# Recognising a mixed polar and apolar surface on an HxlR-type protein

A surface that mixes hydrophobic side chains, exposed backbone and charges of both signs poses a problem of desolvation. A binder gains by covering the apolar groups, but it must also replace the water it strips from the polar ones. Here the surface belonged to an HTH hxlR-type domain-containing protein, and its partner was a helical minibinder of 69 residues.

Target sequence: MIPENEMTDQEALSQAETICRTLREDDDGVRREVLAHAGSRWSLGILHALGVYGTMRHAEIKRQMTGVTQRMLTKTLRSMERDGLVVRREFGEIPPRVEYELTPLGMGLLIRMSPIWTWVVENVEDFRKARRIFDSQDDKKPAWQIPPSTPLDSDASD

Starting binder: MKILSKEDKKNAMRLAKYAFESFKKIYKEKGGFTEEEKKLLERIKERFVKIFEGDEEEILKLYLDVLNN

Co-folded model of the target and the binder:
């Protein structure tokens, strides 16, 4: 039996059409920019770390995110704070303690993106296969190499 | 944090299961938890118990399953 809250295909298509229309009407870019966090490696890492573990300091978040630099983490946290996904709290201690927490909006975004990410993970081998098929077609090109960049490429700097 | 819809609860449960499974994998690979990992596991449990307040039995089962490794 299908769960009661499951959306029909027709209802899902109608919602998708509404979303597309509203994204085209996104004059200040808020809708697109908030949604972009769901596809951002660093924003997703922060959403996951704060959503799953709760309030964390900058260094704690960094330890959960392989490969992120301090500069990129700070930039991403500021962007997420601007979009209302994260709140930054500074305590008046010496040295100052700074903590980050997901807002209800940030948690809402994480939870609603979860099924999309699950779908990607479940189908990752199909995506890999598609890439291998595509890349193997490039392997059928002649063995010669494209010449090094020429002055013509430099002159095409329009 | 309030999760009002059945769909949101389902997605939050998926997230919780993923988080607890990640800790089970850490234990299997390392043979134990550091003190920091133990605190993070407690924070996961407390956070999801609060999200599912009044209906937290599955969360507690997942948590205990990690401890029983």
């Amino acid at each position: 039996m299908i769960p009661e809250n499951e959306m029909t295909d027709q209802e899902a298509l109608s919602q998708a059409e509404t979303i597309c229309r509203t994204l085209r009407e996104d004059d200040d870019g808020v809708r697109r920019e908030v949604l972009a966090h769901a596809g951002s490696r660093w924003s997703l890492g922060i959403l996951h770390a704060l959503g799953v573990y709760g309030t964390m300091r900058h260094a704690e978040i960094k330890r959960q995110m392989t490969g992120v630099t301090q500069r990129m983490l700070t930039k991403t946290l500021r962007s997420m704070e601007r979009d209302g996904l994260v709140v930054r709290r500074e305590f008046g201690e010496i040295p100052p303690r700074v903590e980050y927490e997901l807002t209800p909006l940030g948690m809402g975004l994480l939870i609603r993106m979860s099924p999309i990410w699950t779908w990607v993970v479940e189908n990752v081998e199909d995506f890999r296969k598609a890439r291998r098929i595509f890349d193997s077609q490039d392997d059928k090109k002649p063995a010669w190499q494209i010449p090094p960049s020429t002055p013509l490429d430099s002159d095409a700097s329009d | 944090m309030k999760i009002l819809s059945k769909e949101d609860k389902k997605n939050a449960m998926r997230l919780a299961k993923y988080a607890f499974e990640s800790f089970k994998k850490i234990y299997k690979e390392k043979g134990g938890f550091t003190e920091e990992e133990k605190k993070l596991l407690e924070r996961i449990k407390e956070r999801f118990v609060k999200i599912f307040e009044g209906d937290e039995e599955e969360i507690l089962k997942l948590y205990l399953d990690v401890l029983n490794n």

All structures and binding outcomes described here were predictions, with no affinity measurements behind them. Each candidate was made by mutating the running best, which at first was the starting binder.

## 1. Candidate D8E/N11D/R14L/F23H

D8E/N11D/R14L/F23H was predicted to be neutral and was not kept. All four mutations lay in binder helix 1, and the pose shifted. Position 8 traded its salt bridge with target R112 for contact with P104, while the new D11 paired with that arginine, perhaps compensating. Position 14 moved from target T118 to I111, and H23 added a hydrogen bond to the ring contact that F23 had made with target Y53.

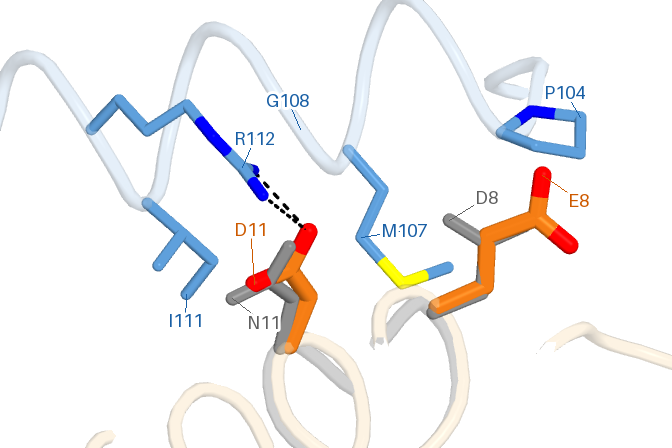
N11D and D8E near target P104, M107, I111 and R112, with the old binder laid onto the new pose, old side chains in gray, new ones in orange and target residues in blue. Dashes in these pictures mark polar contacts in a single prediction; only those that persist from model to model count as bonds in the text.

## 2. Candidate K2E

The charge reversal K2E was also neutral in the prediction, leaving the running best unchanged. Neither lysine nor glutamate made lasting contact with the target from the binder's N-terminal loop, which probably explains why the charge mattered so little.

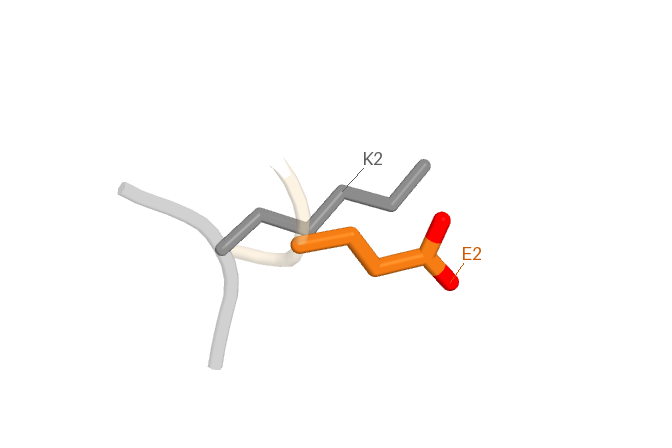
K2E, with no target residue near enough to be drawn.

## 3. Candidate K6N/L15I/R43Y/R47T

K6N/L15I/R43Y/R47T was predicted to be deleterious. The candidate could not be placed reliably on the target, so only the former contacts offered clues. In binder helix 2, R43 had hydrogen-bonded to the backbone of target Y53 and T55 and paired with E60, while R47 had bonded to the backbone of target G51. Binder L15 had covered target V52 and L110. Disruption of the polar network was a plausible cause, though no mutation could be singled out.

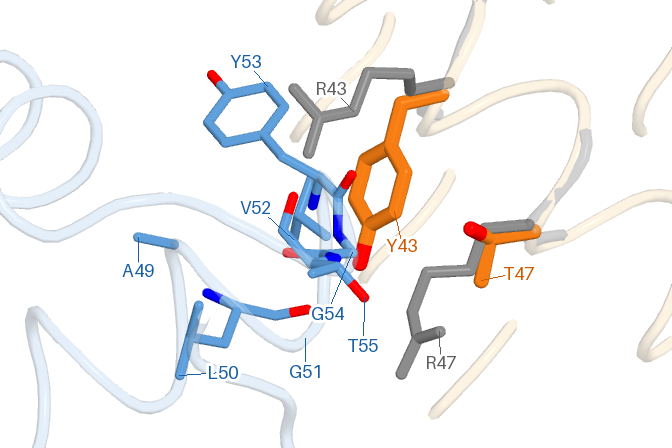
R43Y and R47T laid onto the earlier pose, beside target residues A49 to T55.

## 4. Candidate K6Q/E7L/F23Y/E36K

The prediction for K6Q/E7L/F23Y/E36K was deleterious, with no dependable bound structure. Binder K6 and E7 had lacked steady partners, whereas F23 had rested against target Y53 and E36 had formed a salt bridge with target R63. Lysine might have repelled that arginine, or the added hydroxyl at position 23 might have fitted poorly.

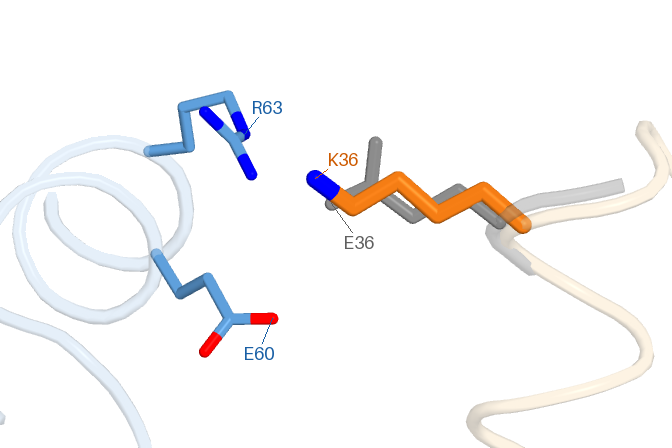
E36K laid onto the earlier pose, with target E60 and R63.

## 5. Candidate I3V/D8Q/K10L/L40G

Together, I3V/D8Q/K10L/L40G were predicted to be deleterious, and the binding mode was left uncertain. Binder K10 had only grazed target E6, but I3 had touched target I111, D8 had paired with target R112, and L40 had leaned on target Y53. Losing the charge or the packing could have contributed, as could glycine's tendency to destabilise a helix.

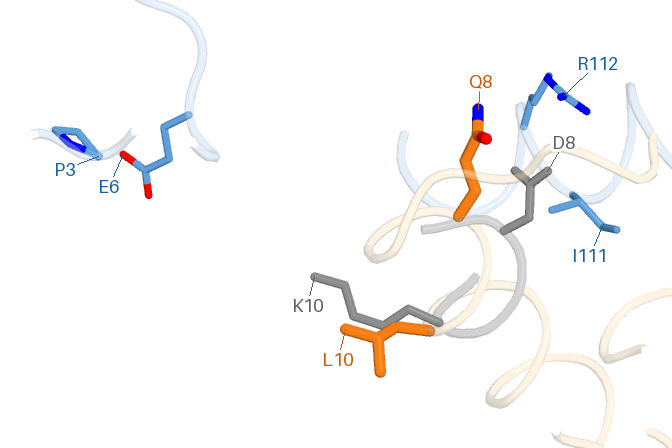
D8Q and K10L with target P3, E6, I111 and R112.

## 6. Candidate S22D

S22D was predicted to be neutral and was set aside. Neither side chain engaged the target from this helix 1 position. The salt bridge between binder E36 and target R63 disappeared without evident cost, as it had in candidate 1, suggesting that it contributed little.

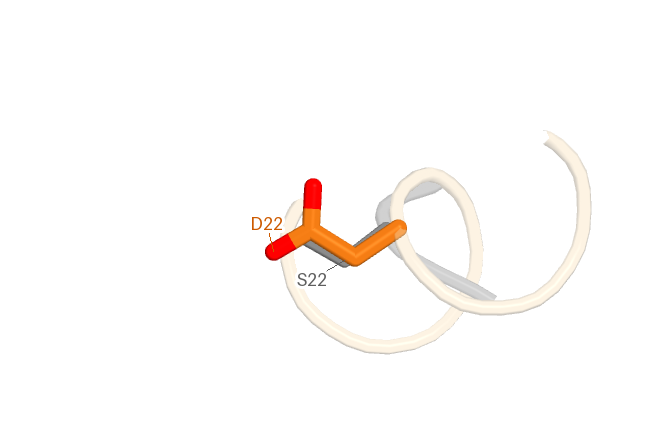
S22D, with no target residue within drawing distance.

## 7. Candidate D8M

The single mutation D8M was predicted to be deleterious. Methionine removed the carboxylate that had paired with target R112, and no trustworthy pose emerged. An acid near this arginine therefore seemed valuable: candidate 1 had tolerated losing the bridge at position 8 while supplying another from position 11.

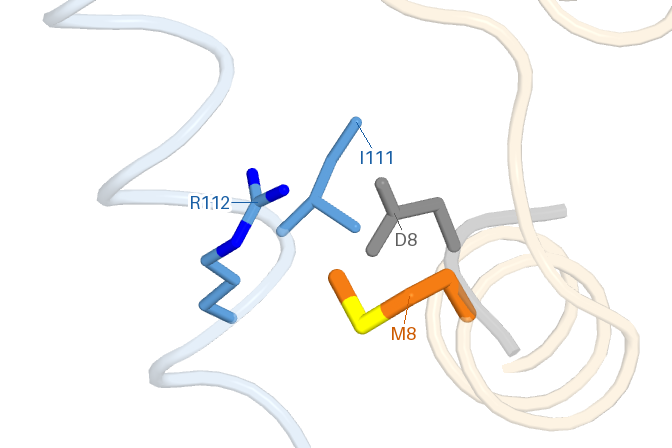
D8M beside target I111 and R112.

## 8. Candidate A12T/R14K/I44A/V49I

A12T/R14K/I44A/V49I was predicted to be strongly beneficial and became the running best. Yet the mutated residues made less contact than before. Binder A12 had lain against target I111, whereas T12 only brushed it and M107. K14 gave up the contact with target T118, and position 49 stayed out of the interface. In helix 2, I44 had touched target V52 and Y53, and A44 retained only the tyrosine.

These contacts did not explain the gain. A smaller residue at 44 may have let the helix settle more comfortably, but that mutation was never tested alone.

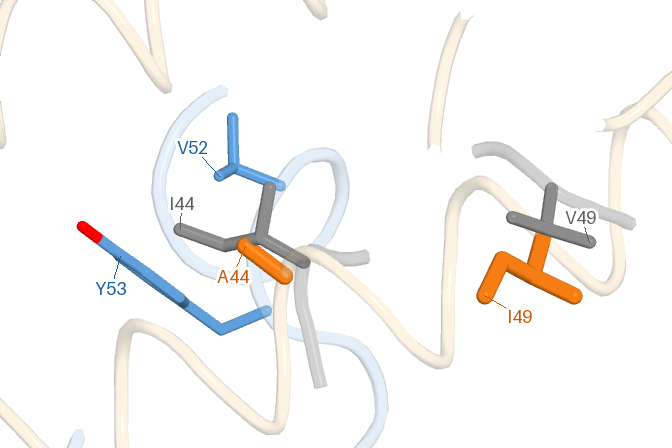
I44A and V49I with target V52 and Y53.

## 9. Candidate L40I

Although conservative, L40I was predicted to be strongly deleterious. Isoleucine still met target Y53, but distant contacts changed. Binder N11 lost target I111, L15 lost target V52 and E36 lost target R63, while binder F52 came against target M107, L110 and I111. Branching next to the backbone may have altered how helix 2 sat on the tyrosine, disturbing the wider interface.

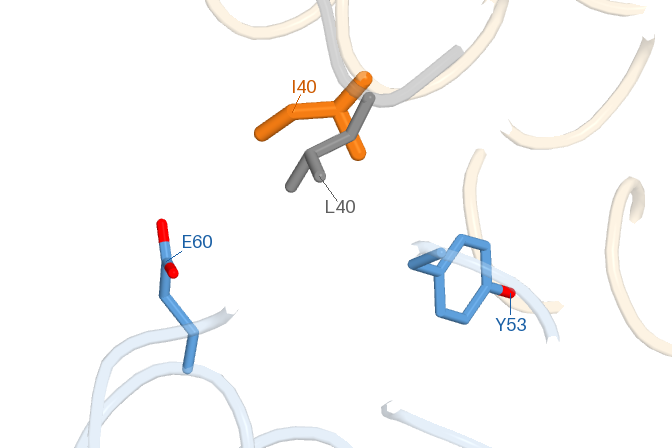
L40I near target Y53 and E60, with the old binder laid onto the new pose.

## 10. Candidate R47N

R47N was predicted to be beneficial and was carried forward. From helix 2, the arginine had hydrogen-bonded to the backbone of target L50 and G51. Asparagine bonded to the backbone of target G51 and V52 instead, while staying against V52, Y53 and G54. Binder L40 also gained contact with target Q64, and R43 with target M56.

Backbone groups at the end of a helix often lack internal partners. A short amide could plausibly satisfy those on the target with less bulk, and less flexibility to surrender, than arginine.

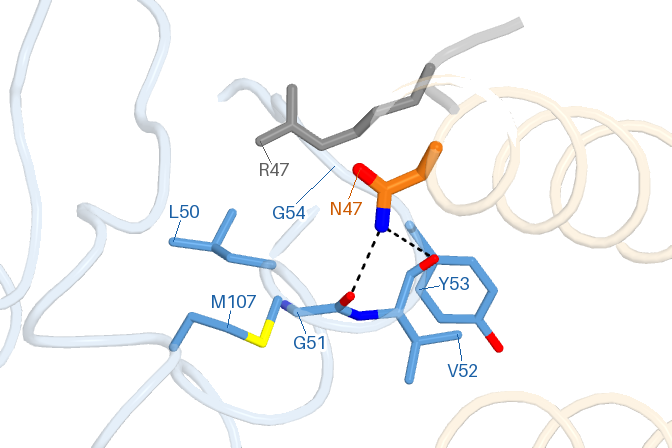
R47N with target L50, G51, V52, Y53 and G54.

## 11. Candidate D8E/L40Y/N47D/F48R

A strongly deleterious effect was predicted for D8E/L40Y/N47D/F48R, which could not be positioned with confidence. D8E preserved the charge that had faced target R112, but L40Y added bulk where leucine had met target Y53 and Q64. N47D removed the amide's ability to donate hydrogen bonds, and F48R put a charge where phenylalanine had covered target V52. Any of these could have contributed.

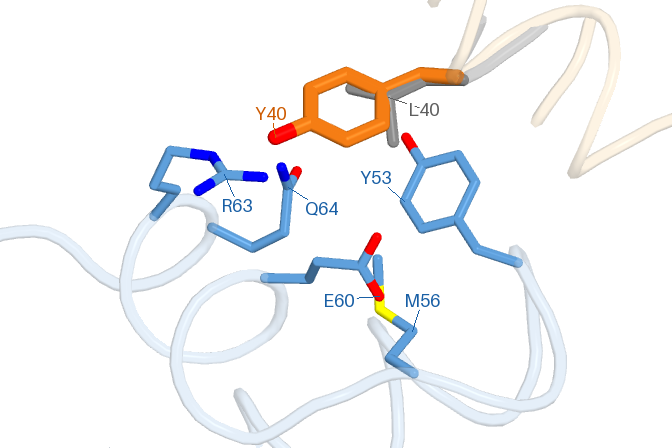
L40Y laid onto the earlier pose, among target Y53, M56, E60, R63 and Q64.

## 12. Candidate L15H

L15H was predicted to be deleterious. Histidine touched the same target residues as leucine, V52 and L110, so the contacts alone did not account for the result. The likely cost was placing a polar ring from helix 1 against aliphatic side chains that could not replace its hydrogen bonds to water.

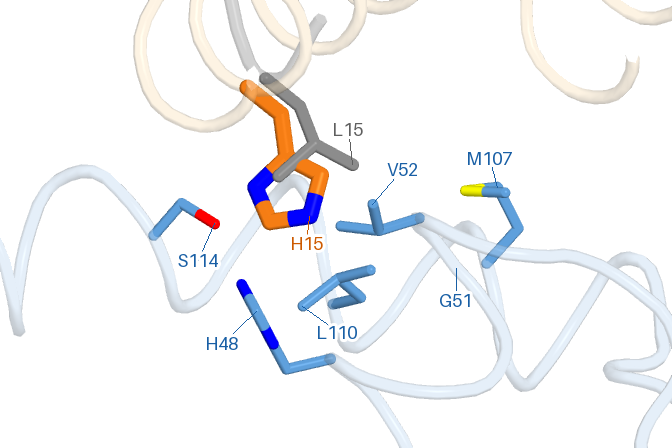
L15H with target V52, L110 and their neighbours H48, G51, M107 and S114.

## 13. Candidate K2E/N11L/Y18K/A19T

Predicted to be beneficial, K2E/N11L/Y18K/A19T became the new running best. Along binder helix 1, L11 kept the asparagine's contact with target I111 and extended it to R112. K18 hydrogen-bonded to target T118, where Y18 had had no stable partner, and T19 stayed against target V52. Position 2 remained free. Elsewhere, binder L4 gained target M107, and E36 again lost its salt bridge.

Better apolar coverage and the new hydrogen bond were both reasonable explanations, but their shares could not be separated.

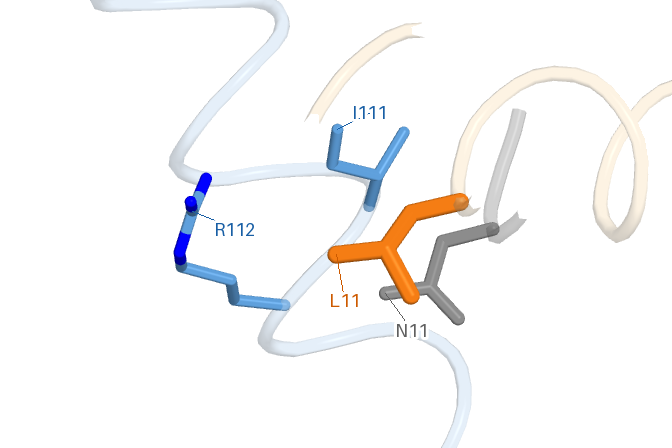
N11L beside target I111 and R112.

## 14. Candidate I3M/E7D/N47V/F48V

I3M/E7D/N47V/F48V was predicted to be strongly deleterious. Binder positions 3 and 7 had little or no contact before or after. V47 still lay against target V52 and Y53 but lost the asparagine's hydrogen bonds, and V48 no longer reached target V52. Binder R43 also lost its bond to the backbone of target T55 and its contact with M56. The damage thus appeared to centre on helix 2, although neither valine was tested separately.

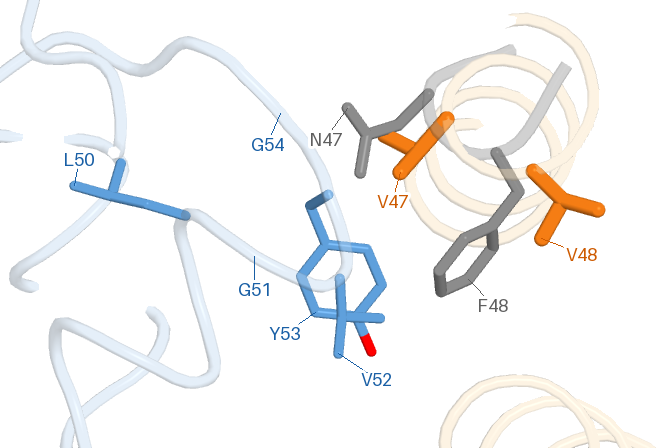
N47V and F48V with target residues L50 to G54.

## 15. Candidate L4S/T12H/L15W/F48Y

For L4S/T12H/L15W/F48Y the prediction was strongly deleterious, and no reliable complex was obtained. All four binder positions had faced apolar target residues: L4 at P104 and M107, T12 loosely at M107 and I111, L15 at V52 and L110, and F48 at V52. Each replacement was larger or more polar, so crowding and desolvation were both possible causes.

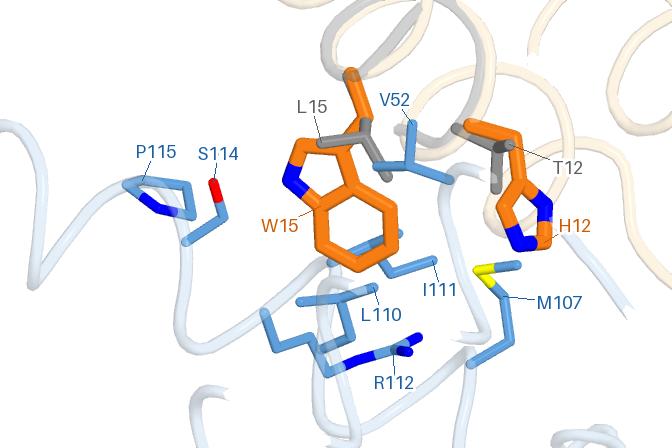
L15W and T12H laid onto the earlier pose, near target V52, M107, L110 and I111.

## 16. Candidate L4M

L4M was predicted to be neutral, and leucine was retained. Methionine did not maintain the binder loop's contacts with target P104 and M107, which suggested that this peripheral packing was dispensable.

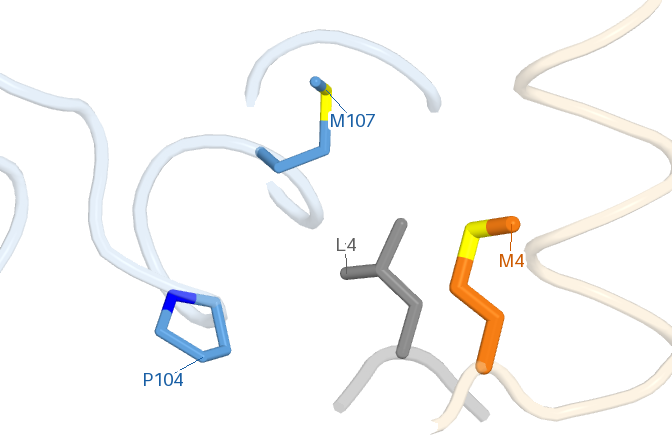
L4M with target P104 and M107.

## 17. Candidate L4F/K18M/L40I/R43L

L4F/K18M/L40I/R43L was predicted to be deleterious. Binder L43 still touched target Y53, but lost the arginine's salt bridge to E60, backbone bond to T55 and contact with M56. M18 gave up the hydrogen bond to target T118, F4 had no steady contact, and I40 remained against target Y53 and Q64. Binder E36 gained a hydrogen bond to target Q64, while K39 approached the like charge of target R63. The lost polar bonds probably mattered, but L40I had been harmful alone and may have shared the blame.

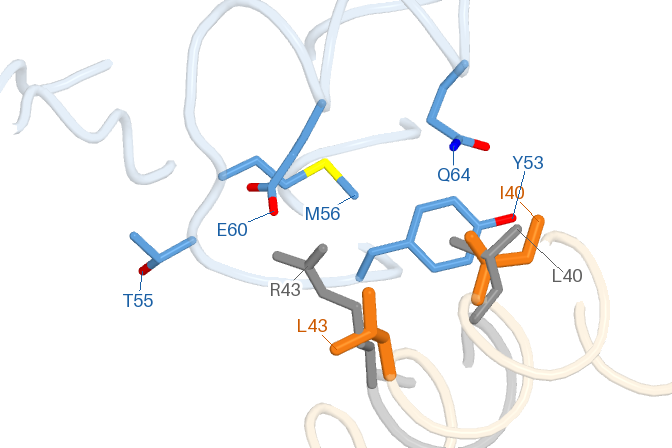
R43L and L40I with target Y53, T55, M56, E60 and Q64.

## The resulting design

The best design overall was candidate 13, which combined A12T/R14K/I44A/V49I, R47N and K2E/N11L/Y18K/A19T. It was predicted to be far better than the starting binder, and its interface was modelled with confidence.

Final binder: MEILSKEDKKLTMKLAKKTFESFKKIYKEKGGFTEEEKKLLERAKENFIKIFEGDEEEILKLYLDVLNN

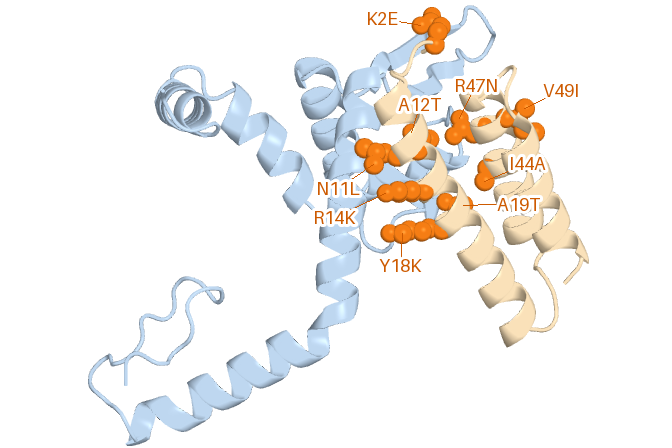
The whole final complex, with the target in pale blue, the binder in pale orange and side chains that differ from the start as orange spheres.

## What this target wants from a binder

The predictions favoured hydrogen-bond donors along the target's backbone from G51 to T55. Asparagine at binder position 47 had the clearest support, outperforming arginine in a single mutation. Binder R43 linked this backbone to target E60, although it was only ever replaced alongside other residues.

Around these bonds, the favoured design fitted apolar groups closely to the target. Binder F23, L40 and a small A44 met target Y53, while L15 and F48 covered target V52, with T19 alongside. Farther along helix 1, the predictions favoured an acid near target R112, supplied by D8. Leucine at 11 against target I111 and lysine at 18 near target T118 arrived together in a beneficial set.

The changes to avoid, on these predictions, were β-branching at 40, a polar ring at 15, and removal of the acid at 8 without a substitute nearby. Combinations that stripped the donors from 43 or 47, or replaced F48, also fared poorly. Binder positions 2, 4 and 22 tolerated the single mutations tried, and the salt bridge to target R63 appeared optional.